Biochemist: The target is a WhiB family transcriptional regulator from Streptosporangium, possibly just one domain of it: MKGIERAACRKVDSECFFPISYGAHIPEVIEAKKICGDCPILQACLAYALENGETEGIWGGLVPDERRAILLRQTTPSAAPKSDALELRQVLDGHRQRLDWTWHQVAQALDVSDAVLSKLSGGRRMHPDAMERAWAWAAEQDQTAGAPA

The starting design is a 69-residue minibinder: SDASEDLYIKKSAVEFAISIGNLSLAKQLLYKFDNKIYQYDDDEVDPDDLKEFKKAADKLMEAIKKLEQ

Structure prediction before any mutation:
Amino acid sequence: MKGIERAACRKVDSECFFPISYGAHIPEVIEAKKICGDCPILQACLAYALENGETEGIWGGLVPDERRAILLRQTTPSAAPKSDALELRQVLDGHRQRLDWTWHQVAQALDVSDAVLSKLSGGRRMHPDAMERAWAWAAEQDQTAGAPA
Amino acid sequence: SDASEDLYIKKSAVEFAISIGNLSLAKQLLYKFDNKIYQYDDDEVDPDDLKEFKKAADKLMEAIKKLEQ
Repeated sequence: MKGIERAACRKVDSECFFPISYGAHIPEVIEAKKICGDCPILQACLAYALENGETEGIWGGLVPDERRAILLRQTTPSAAPKSDALELRQVLDGHRQRLDWTWHQVAQALDVSDAVLSKLSGGRRMHPDAMERAWAWAAEQDQTAGAPA
Repeated sequence: SDASEDLYIKKSAVEFAISIGNLSLAKQLLYKFDNKIYQYDDDEVDPDDLKEFKKAADKLMEAIKKLEQ
């Protein structure tokens, strides 16, 4: 990794970057994230960890669970859904990210409560009208997303 | 709880990515944070805490969008 000699973490005790626990309130995690915030090679460090699949330690200010979440989005195409509720959630998620929306905004667009929308996360169907509205909304988004300039 | 700690970790990662100016990374992490909020049930996370996490996700997305302008 180029520029590693300029890394902020090389100037401090490295043990805080490999803590026993990675909780957000753990002092070692907080300190490591602060040190990484001042690091001149932060983005290169994170990219290295993601490219090499590092499973331990804090790299680029991110704990292992955070890096794993990024890798799952980048390296795993959506696994085949086990139900049509999970399939719908997956389709909605694609549009949500394209629109830079939260799930709350998706719920508002579909005219359902957050609780109803969260059923999809567990593979449970929403009521039939909501399921139909969601698929129709997704189809509308496909038309607008596919329009070239 | 373990679920609350998970959500705090994910929220902190978004805030950190914003603080270093990597808004693309911040959005990717925000999508994951927001996903997990909707995966946990009331039994796993206190409903009041879930409500606050939902507000935090909305505010973080708005902040990222303003910084992109």

Where do they meet?

Structural biologist: The structures and binding effects here are all computed, not measured, and may be mistaken. Binder helices 2 and 3 lie against a target surface that includes Arg96, Gln97, the loop from Asp100 to Thr102, and then Trp103, His104, Asp114, Ser118 and Ser121. Helix 1 and part of helix 2 also reach an earlier stretch of the target chain.

Biochemist: What does E62A do?

Structural biologist: Glu62, in binder helix 3, has no lasting contact with the target, and the swap is predicted to leave stability about the same. Alanine makes no contact either, although the binder repositions and helix 1 loses touch with target Leu42, Gly61 and Glu66. The starting design remains the running best.

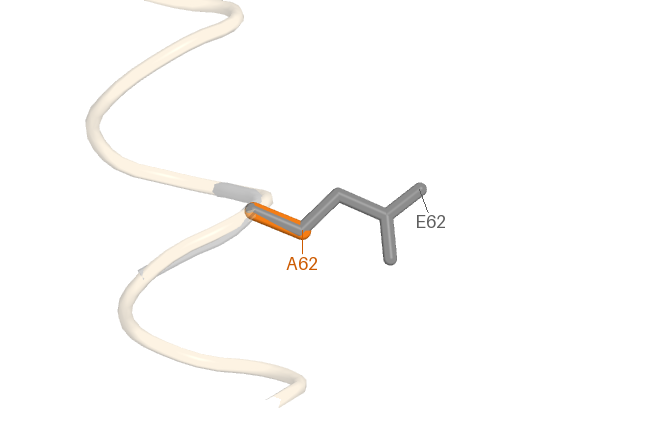
E62A, with the old side chain gray and the new one orange; target residues, blue in these close-ups, are too distant to appear here. Here and below, any dashes link polar atoms that lie close in one sampled model; the text follows the consensus of the predictions, so the two can differ.

Biochemist: And D46S?

Structural biologist: Asp46 sits in a binder loop, clear of the target. Predicted stability hardly changes, so the swap is dropped. Binder Leu25 loses its contact with target Leu46, but the serine itself stays out of the interface, which probably explains the indifference.

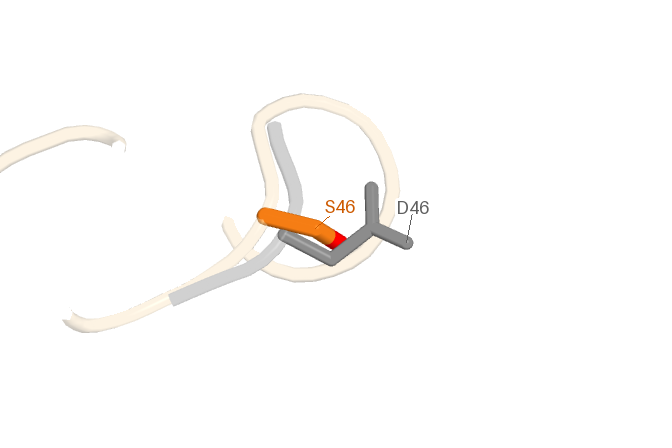
D46S, with no target residue near enough to show.

Biochemist: What about Y31Q?

Structural biologist: Tyr31, in binder helix 2, rests against target Arg96 and Gln97 and hydrogen-bonds with both, as well as with Asp100. The swap is predicted to destabilize the complex and is discarded. The variant cannot be placed reliably on the target; perhaps glutamine lacks the broad packing surface of a ring.

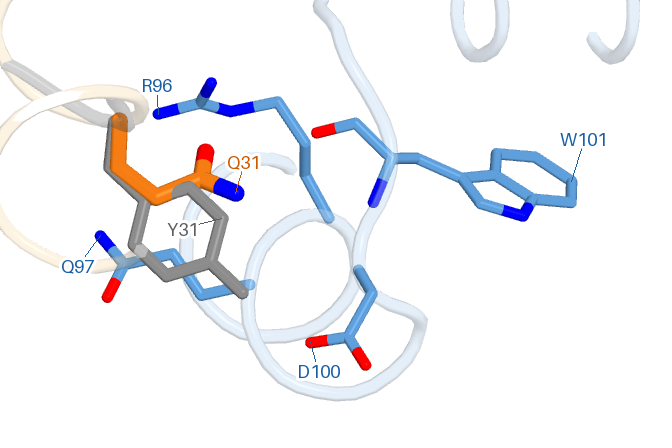
Y31Q overlaid on the earlier pose, beside target Arg96, Gln97 and Asp100.

Biochemist: How does Q39E fare?

Structural biologist: Gln39, also in binder helix 2, only grazes target Arg89 and Ser121. Glutamate is predicted to stabilize the complex, giving a new running best. It forms a salt bridge with Arg89, so the gain likely comes from adding a complementary charge at nearly the same size. Binder Leu25 and Lys32 meanwhile let go of target Leu46 and Ala69.

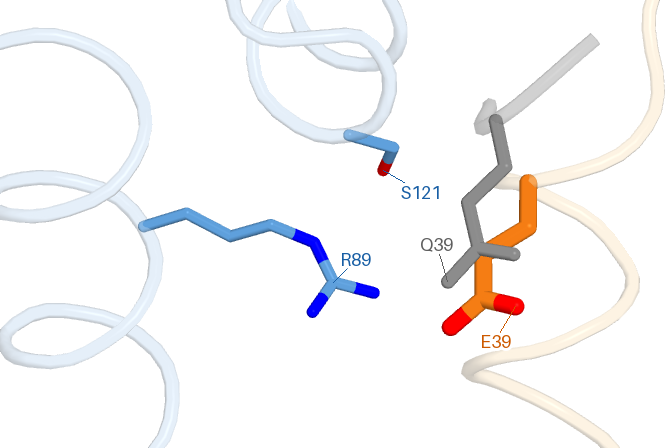
Q39E with target Arg89 and Ser121.

Biochemist: What happens with K54V?

Structural biologist: Lys54, in binder helix 3, leans on target Asp114 without forming a salt bridge. The prediction is a more stable complex, and the swap is kept. The binder adjusts its position and valine meets target His104. A compact nonpolar group may suit that ring while giving up less flexibility on binding than lysine does.

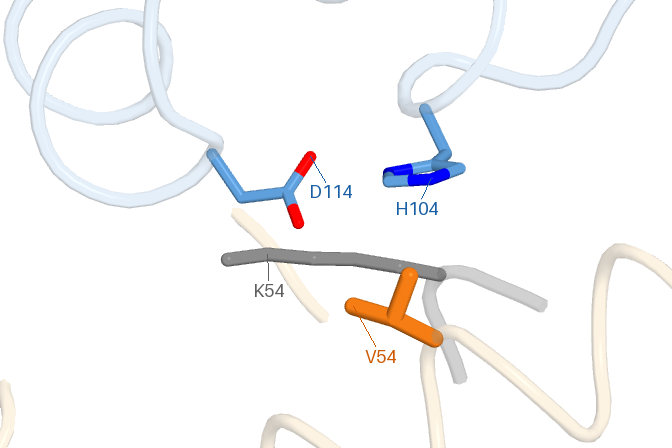
K54V with target His104 and Asp114.

Biochemist: And L29F together with Y31L?

Structural biologist: In the running best, binder Leu29 has no regular partner, while Tyr31 lies against target Gln97 and hydrogen-bonds to its backbone and to Asp100. The pair is predicted to destabilize the complex greatly and is dropped. In an altered pose, Phe29 reaches target Leu62 and Ile70, and Leu31 touches Gln97 without the hydrogen bonds. Either swap could be responsible.

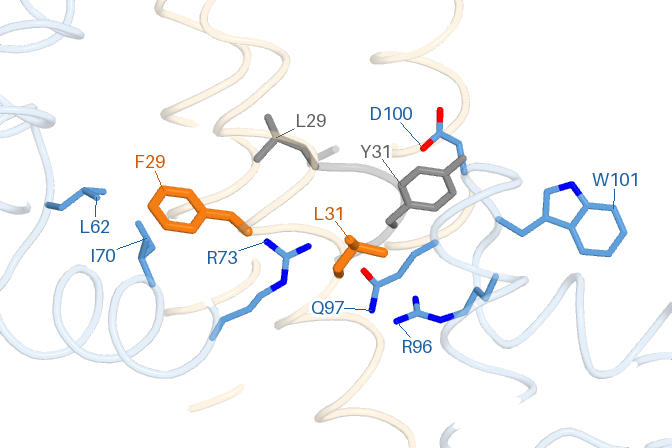
L29F and Y31L with target Leu62, Ile70, Gln97 and Asp100.

Biochemist: What about Y31F?

Structural biologist: This removes just the hydroxyl from binder Tyr31, which hydrogen-bonds with target Gln97 and Asp100. It is predicted to stabilize the complex and joins the running best. Phenylalanine stays against Gln97 with those bonds gone. The ring seems to be the useful part, and the hydroxyl's bonds may not repay the cost of taking it out of water.

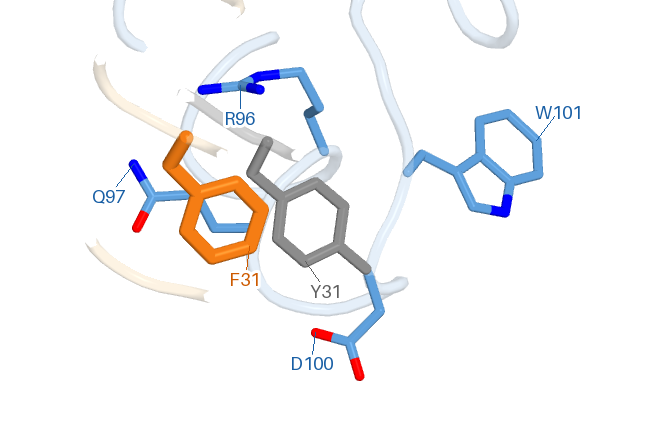
Y31F with target Arg96, Gln97 and Asp100.

Biochemist: What does L50F do?

Structural biologist: Leu50, in binder helix 3, makes no consistent contact. The variant is predicted to be about as stable as the running best, so leucine stays. The larger ring does reach target Asp114 and Ala115, but that added contact brings no evident benefit here.

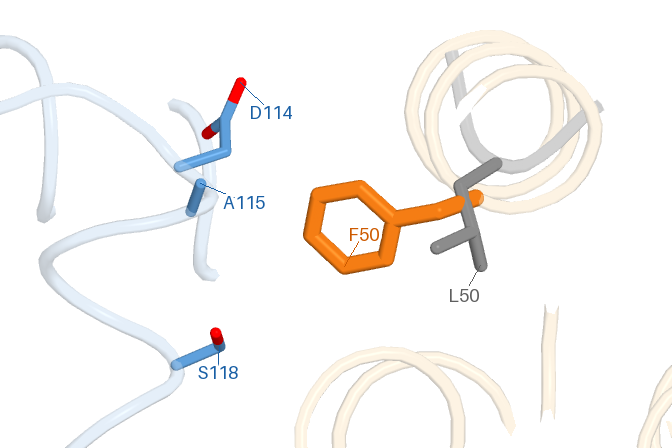
L50F with target Asp114, Ala115 and Ser118.

Biochemist: And K27Y?

Structural biologist: Lys27, in binder helix 2, lies along target Asp100 and forms a salt bridge with it. A large destabilization is predicted, and lysine is retained. Tyrosine still touches Asp100 but cannot pair with its charge, suggesting that the positive charge matters more than contact alone.

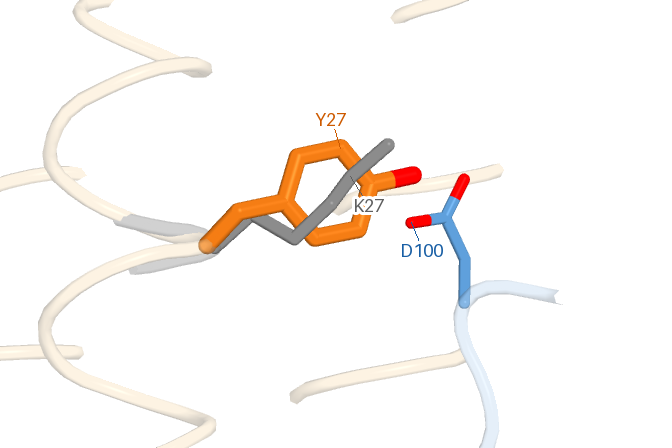
K27Y with target Asp100.

Biochemist: How about D34N?

Structural biologist: Asp34, in binder helix 2, forms a salt bridge with target Arg96, nestles against Thr102 and Trp103, and hydrogen-bonds to the Trp103 backbone. Asparagine is predicted to destabilize the complex severely and is not adopted. No dependable bound arrangement emerges. Since the two side chains are nearly the same shape, the lost negative charge is the likely cause.

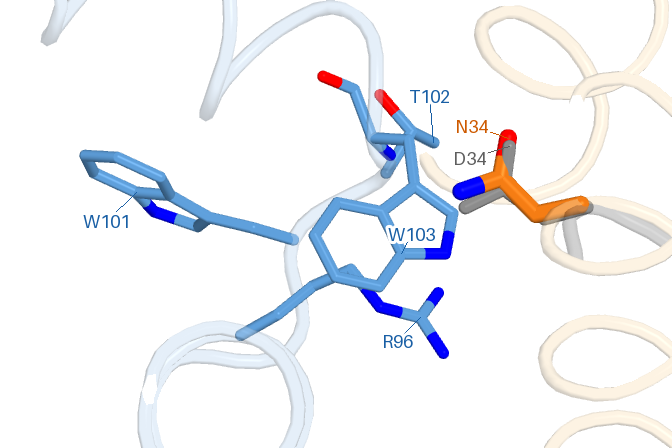
D34N overlaid on the earlier pose, beside target Arg96, Thr102 and Trp103.

Biochemist: What comes of Y38R?

Structural biologist: Tyr38, in binder helix 2, fits against target Trp103, Asp114 and Ser118. It hydrogen-bonds to Asp114 and the His104 backbone, and through its own backbone to Ser121. The complex is predicted to be far less stable, so tyrosine stays. The variant's placement is uncertain, but a flexible, charged arginine probably cannot reproduce the fit of a flat ring tipped with a hydroxyl.

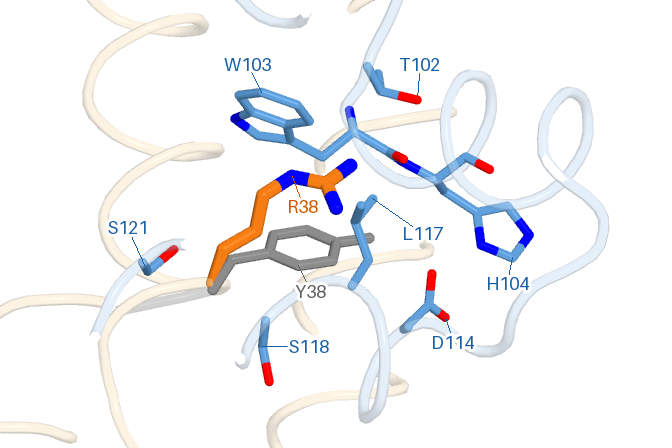
Y38R overlaid on the earlier pose, beside target Trp103, His104, Asp114 and Ser118.

Biochemist: And Y8R combined with L50F?

Structural biologist: Neither Tyr8, in binder helix 1, nor Leu50 regularly meets the target. Together the swaps are predicted to stabilize the complex, and both carry forward. The binder resettles with Phe50 against target Asp114, while Arg8 finds no partner. L50F alone was neutral, so Arg8 appears to contribute, though the contacts don't explain how.

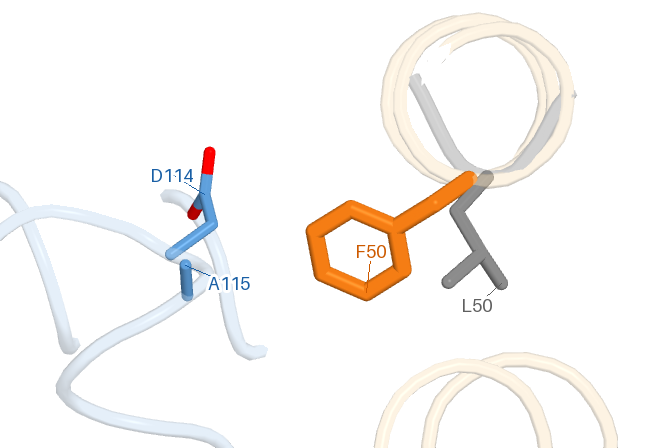
L50F in the Y8R and L50F variant, with target Asp114 and Ala115.

Biochemist: What does E39Y do?

Structural biologist: Binder Glu39 holds the salt bridge to target Arg89. Replacing it is predicted to destabilize the complex, so the running best stands. Tyrosine merely brushes target Ser121, and as the binder moves, its Asn35 trades a hydrogen bond with target Arg96 for bonding to Arg89. That apparently fails to make up for the charge pair.

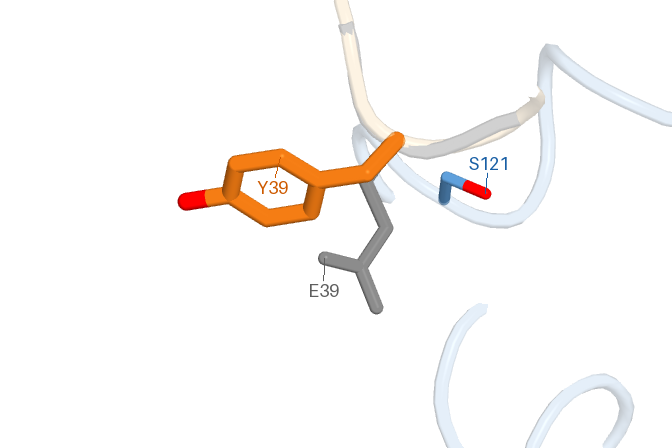
E39Y with target Ser121.

Biochemist: How about V54I with E68Q?

Structural biologist: In binder helix 3, Val54 touches target His104, and Glu68 sits near the similarly charged target Asp100. No real change in stability is predicted, and neither swap is kept. With the binder repositioned, isoleucine contacts both His104 and Asp114, while glutamine engages nothing. Removing a repulsion might be expected to help, but the two effects could be small or could cancel.

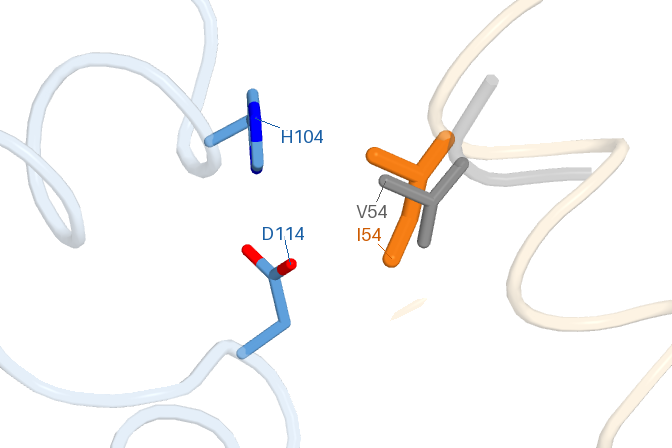
V54I with target His104 and Asp114.

Biochemist: What happens with F50L?

Structural biologist: Binder Phe50 rests on target Asp114. Returning to leucine is predicted to destabilize the complex, so phenylalanine remains. The binder moves, and Leu50 falls short of the target. The ring thus seems useful with Arg8 present, although it made little difference with Tyr8: a swap's value can depend on the rest of the sequence.

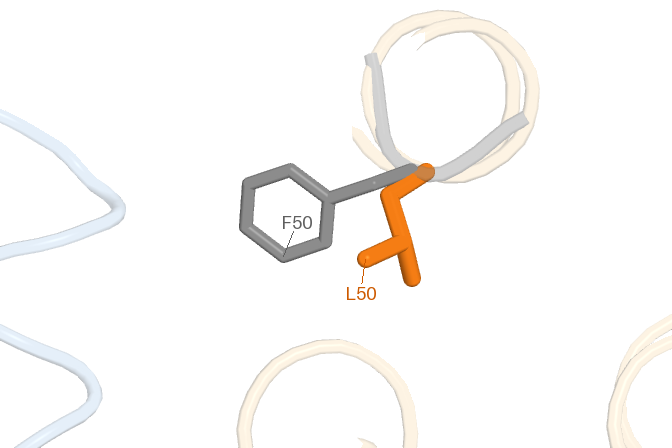
F50L, with no target residue near enough to show.

Biochemist: And F31Y?

Structural biologist: Binder Phe31 now lies against target Gln97 and Asp100. Restoring the hydroxyl lowers predicted stability, and the swap is rejected. In a shifted pose, tyrosine touches Gln97 and hydrogen-bonds to Asp100, and binder Val54 gains contact with target Asp114. Again, the hydrogen bond may be worth less than the hydration the hydroxyl gives up.

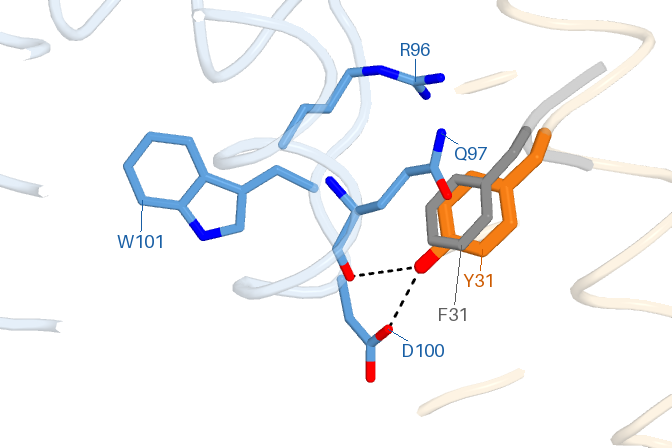
F31Y with target Arg96, Gln97 and Asp100.

Biochemist: What about L29I with D58A?

Structural biologist: Binder Leu29 has no persistent contact, whereas Asp58, in helix 3, hydrogen-bonds to target Thr102 and touches His104. This variant is predicted to destabilize the complex sharply and is set aside. It yields no trustworthy pose. Alanine cannot make that side-chain hydrogen bond, which is a plausible cause, but neither swap is tested alone.

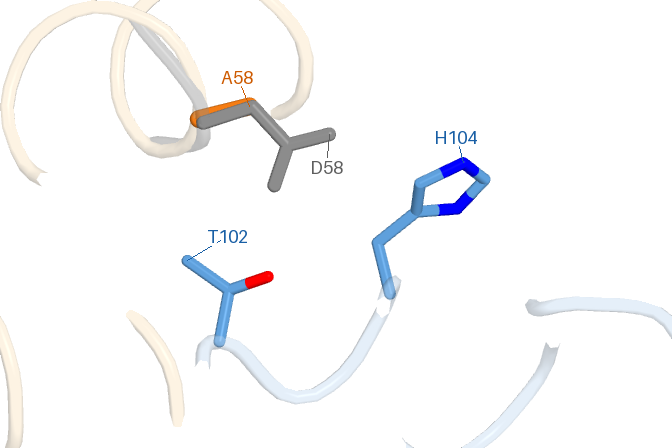
D58A overlaid on the earlier pose, beside target Thr102 and His104.

Biochemist: And Y38V?

Structural biologist: Binder Tyr38 still has its network with target Trp103, His104, Asp114, Ser118 and Ser121. Valine is predicted to be strongly destabilizing, leaving the running best unchanged. Where this variant would sit is unclear. Like arginine, valine lacks the ring and hydroxyl, so nonpolar character alone seems insufficient.

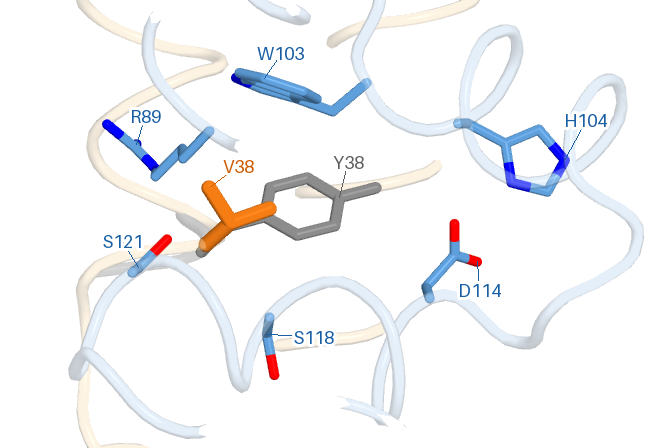
Y38V overlaid on the earlier pose, beside target Trp103, His104, Asp114 and Ser118.

Biochemist: Which design comes out best overall?

Structural biologist: The one carrying Y8R, Y31F, Q39E, L50F and K54V: SDASEDLRIKKSAVEFAISIGNLSLAKQLLFKFDNKIYEYDDDEVDPDDFKEFVKAADKLMEAIKKLEQ

Its complex is predicted to be far more stable than the starting one, and its interface is modelled with confidence.

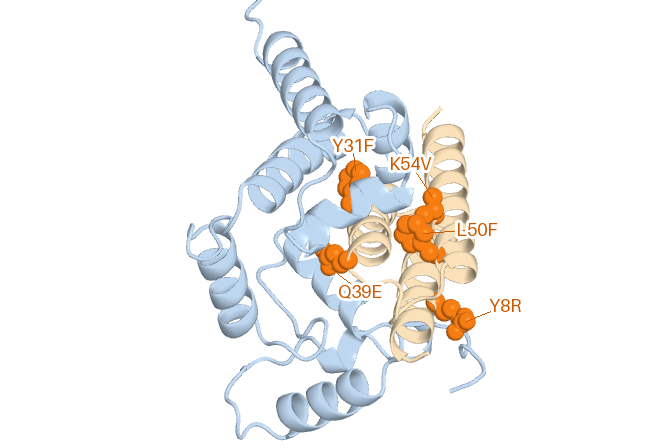
The final complex, with the target pale blue, the binder pale orange and side chains that differ from the start as orange spheres.

Biochemist: So what does this target want from a binder?

Structural biologist: The predictions favor binder helices 2 and 3 covering the target between Arg89 and Ser121. Helix 2 supplies matched charges: Lys27 for target Asp100, Asp34 for target Arg96 and Glu39 for target Arg89. Its aromatic positions have different needs, with tyrosine favored at 38, by target Trp103 and Asp114, and phenylalanine at 31, by target Gln97.

On helix 3, they favor a compact nonpolar residue at 54 against target His104, and phenylalanine at 50 when the binder also has Arg8. Binder Asp58 looks worth keeping, though that evidence comes from a double swap. Binder Asn35, Met61 and Lys65 also make contacts but are untested. The changes to avoid are neutralizing the salt bridges, removing the ring at 31 or 38, and adding a hydroxyl at 31 for the sake of a hydrogen bond.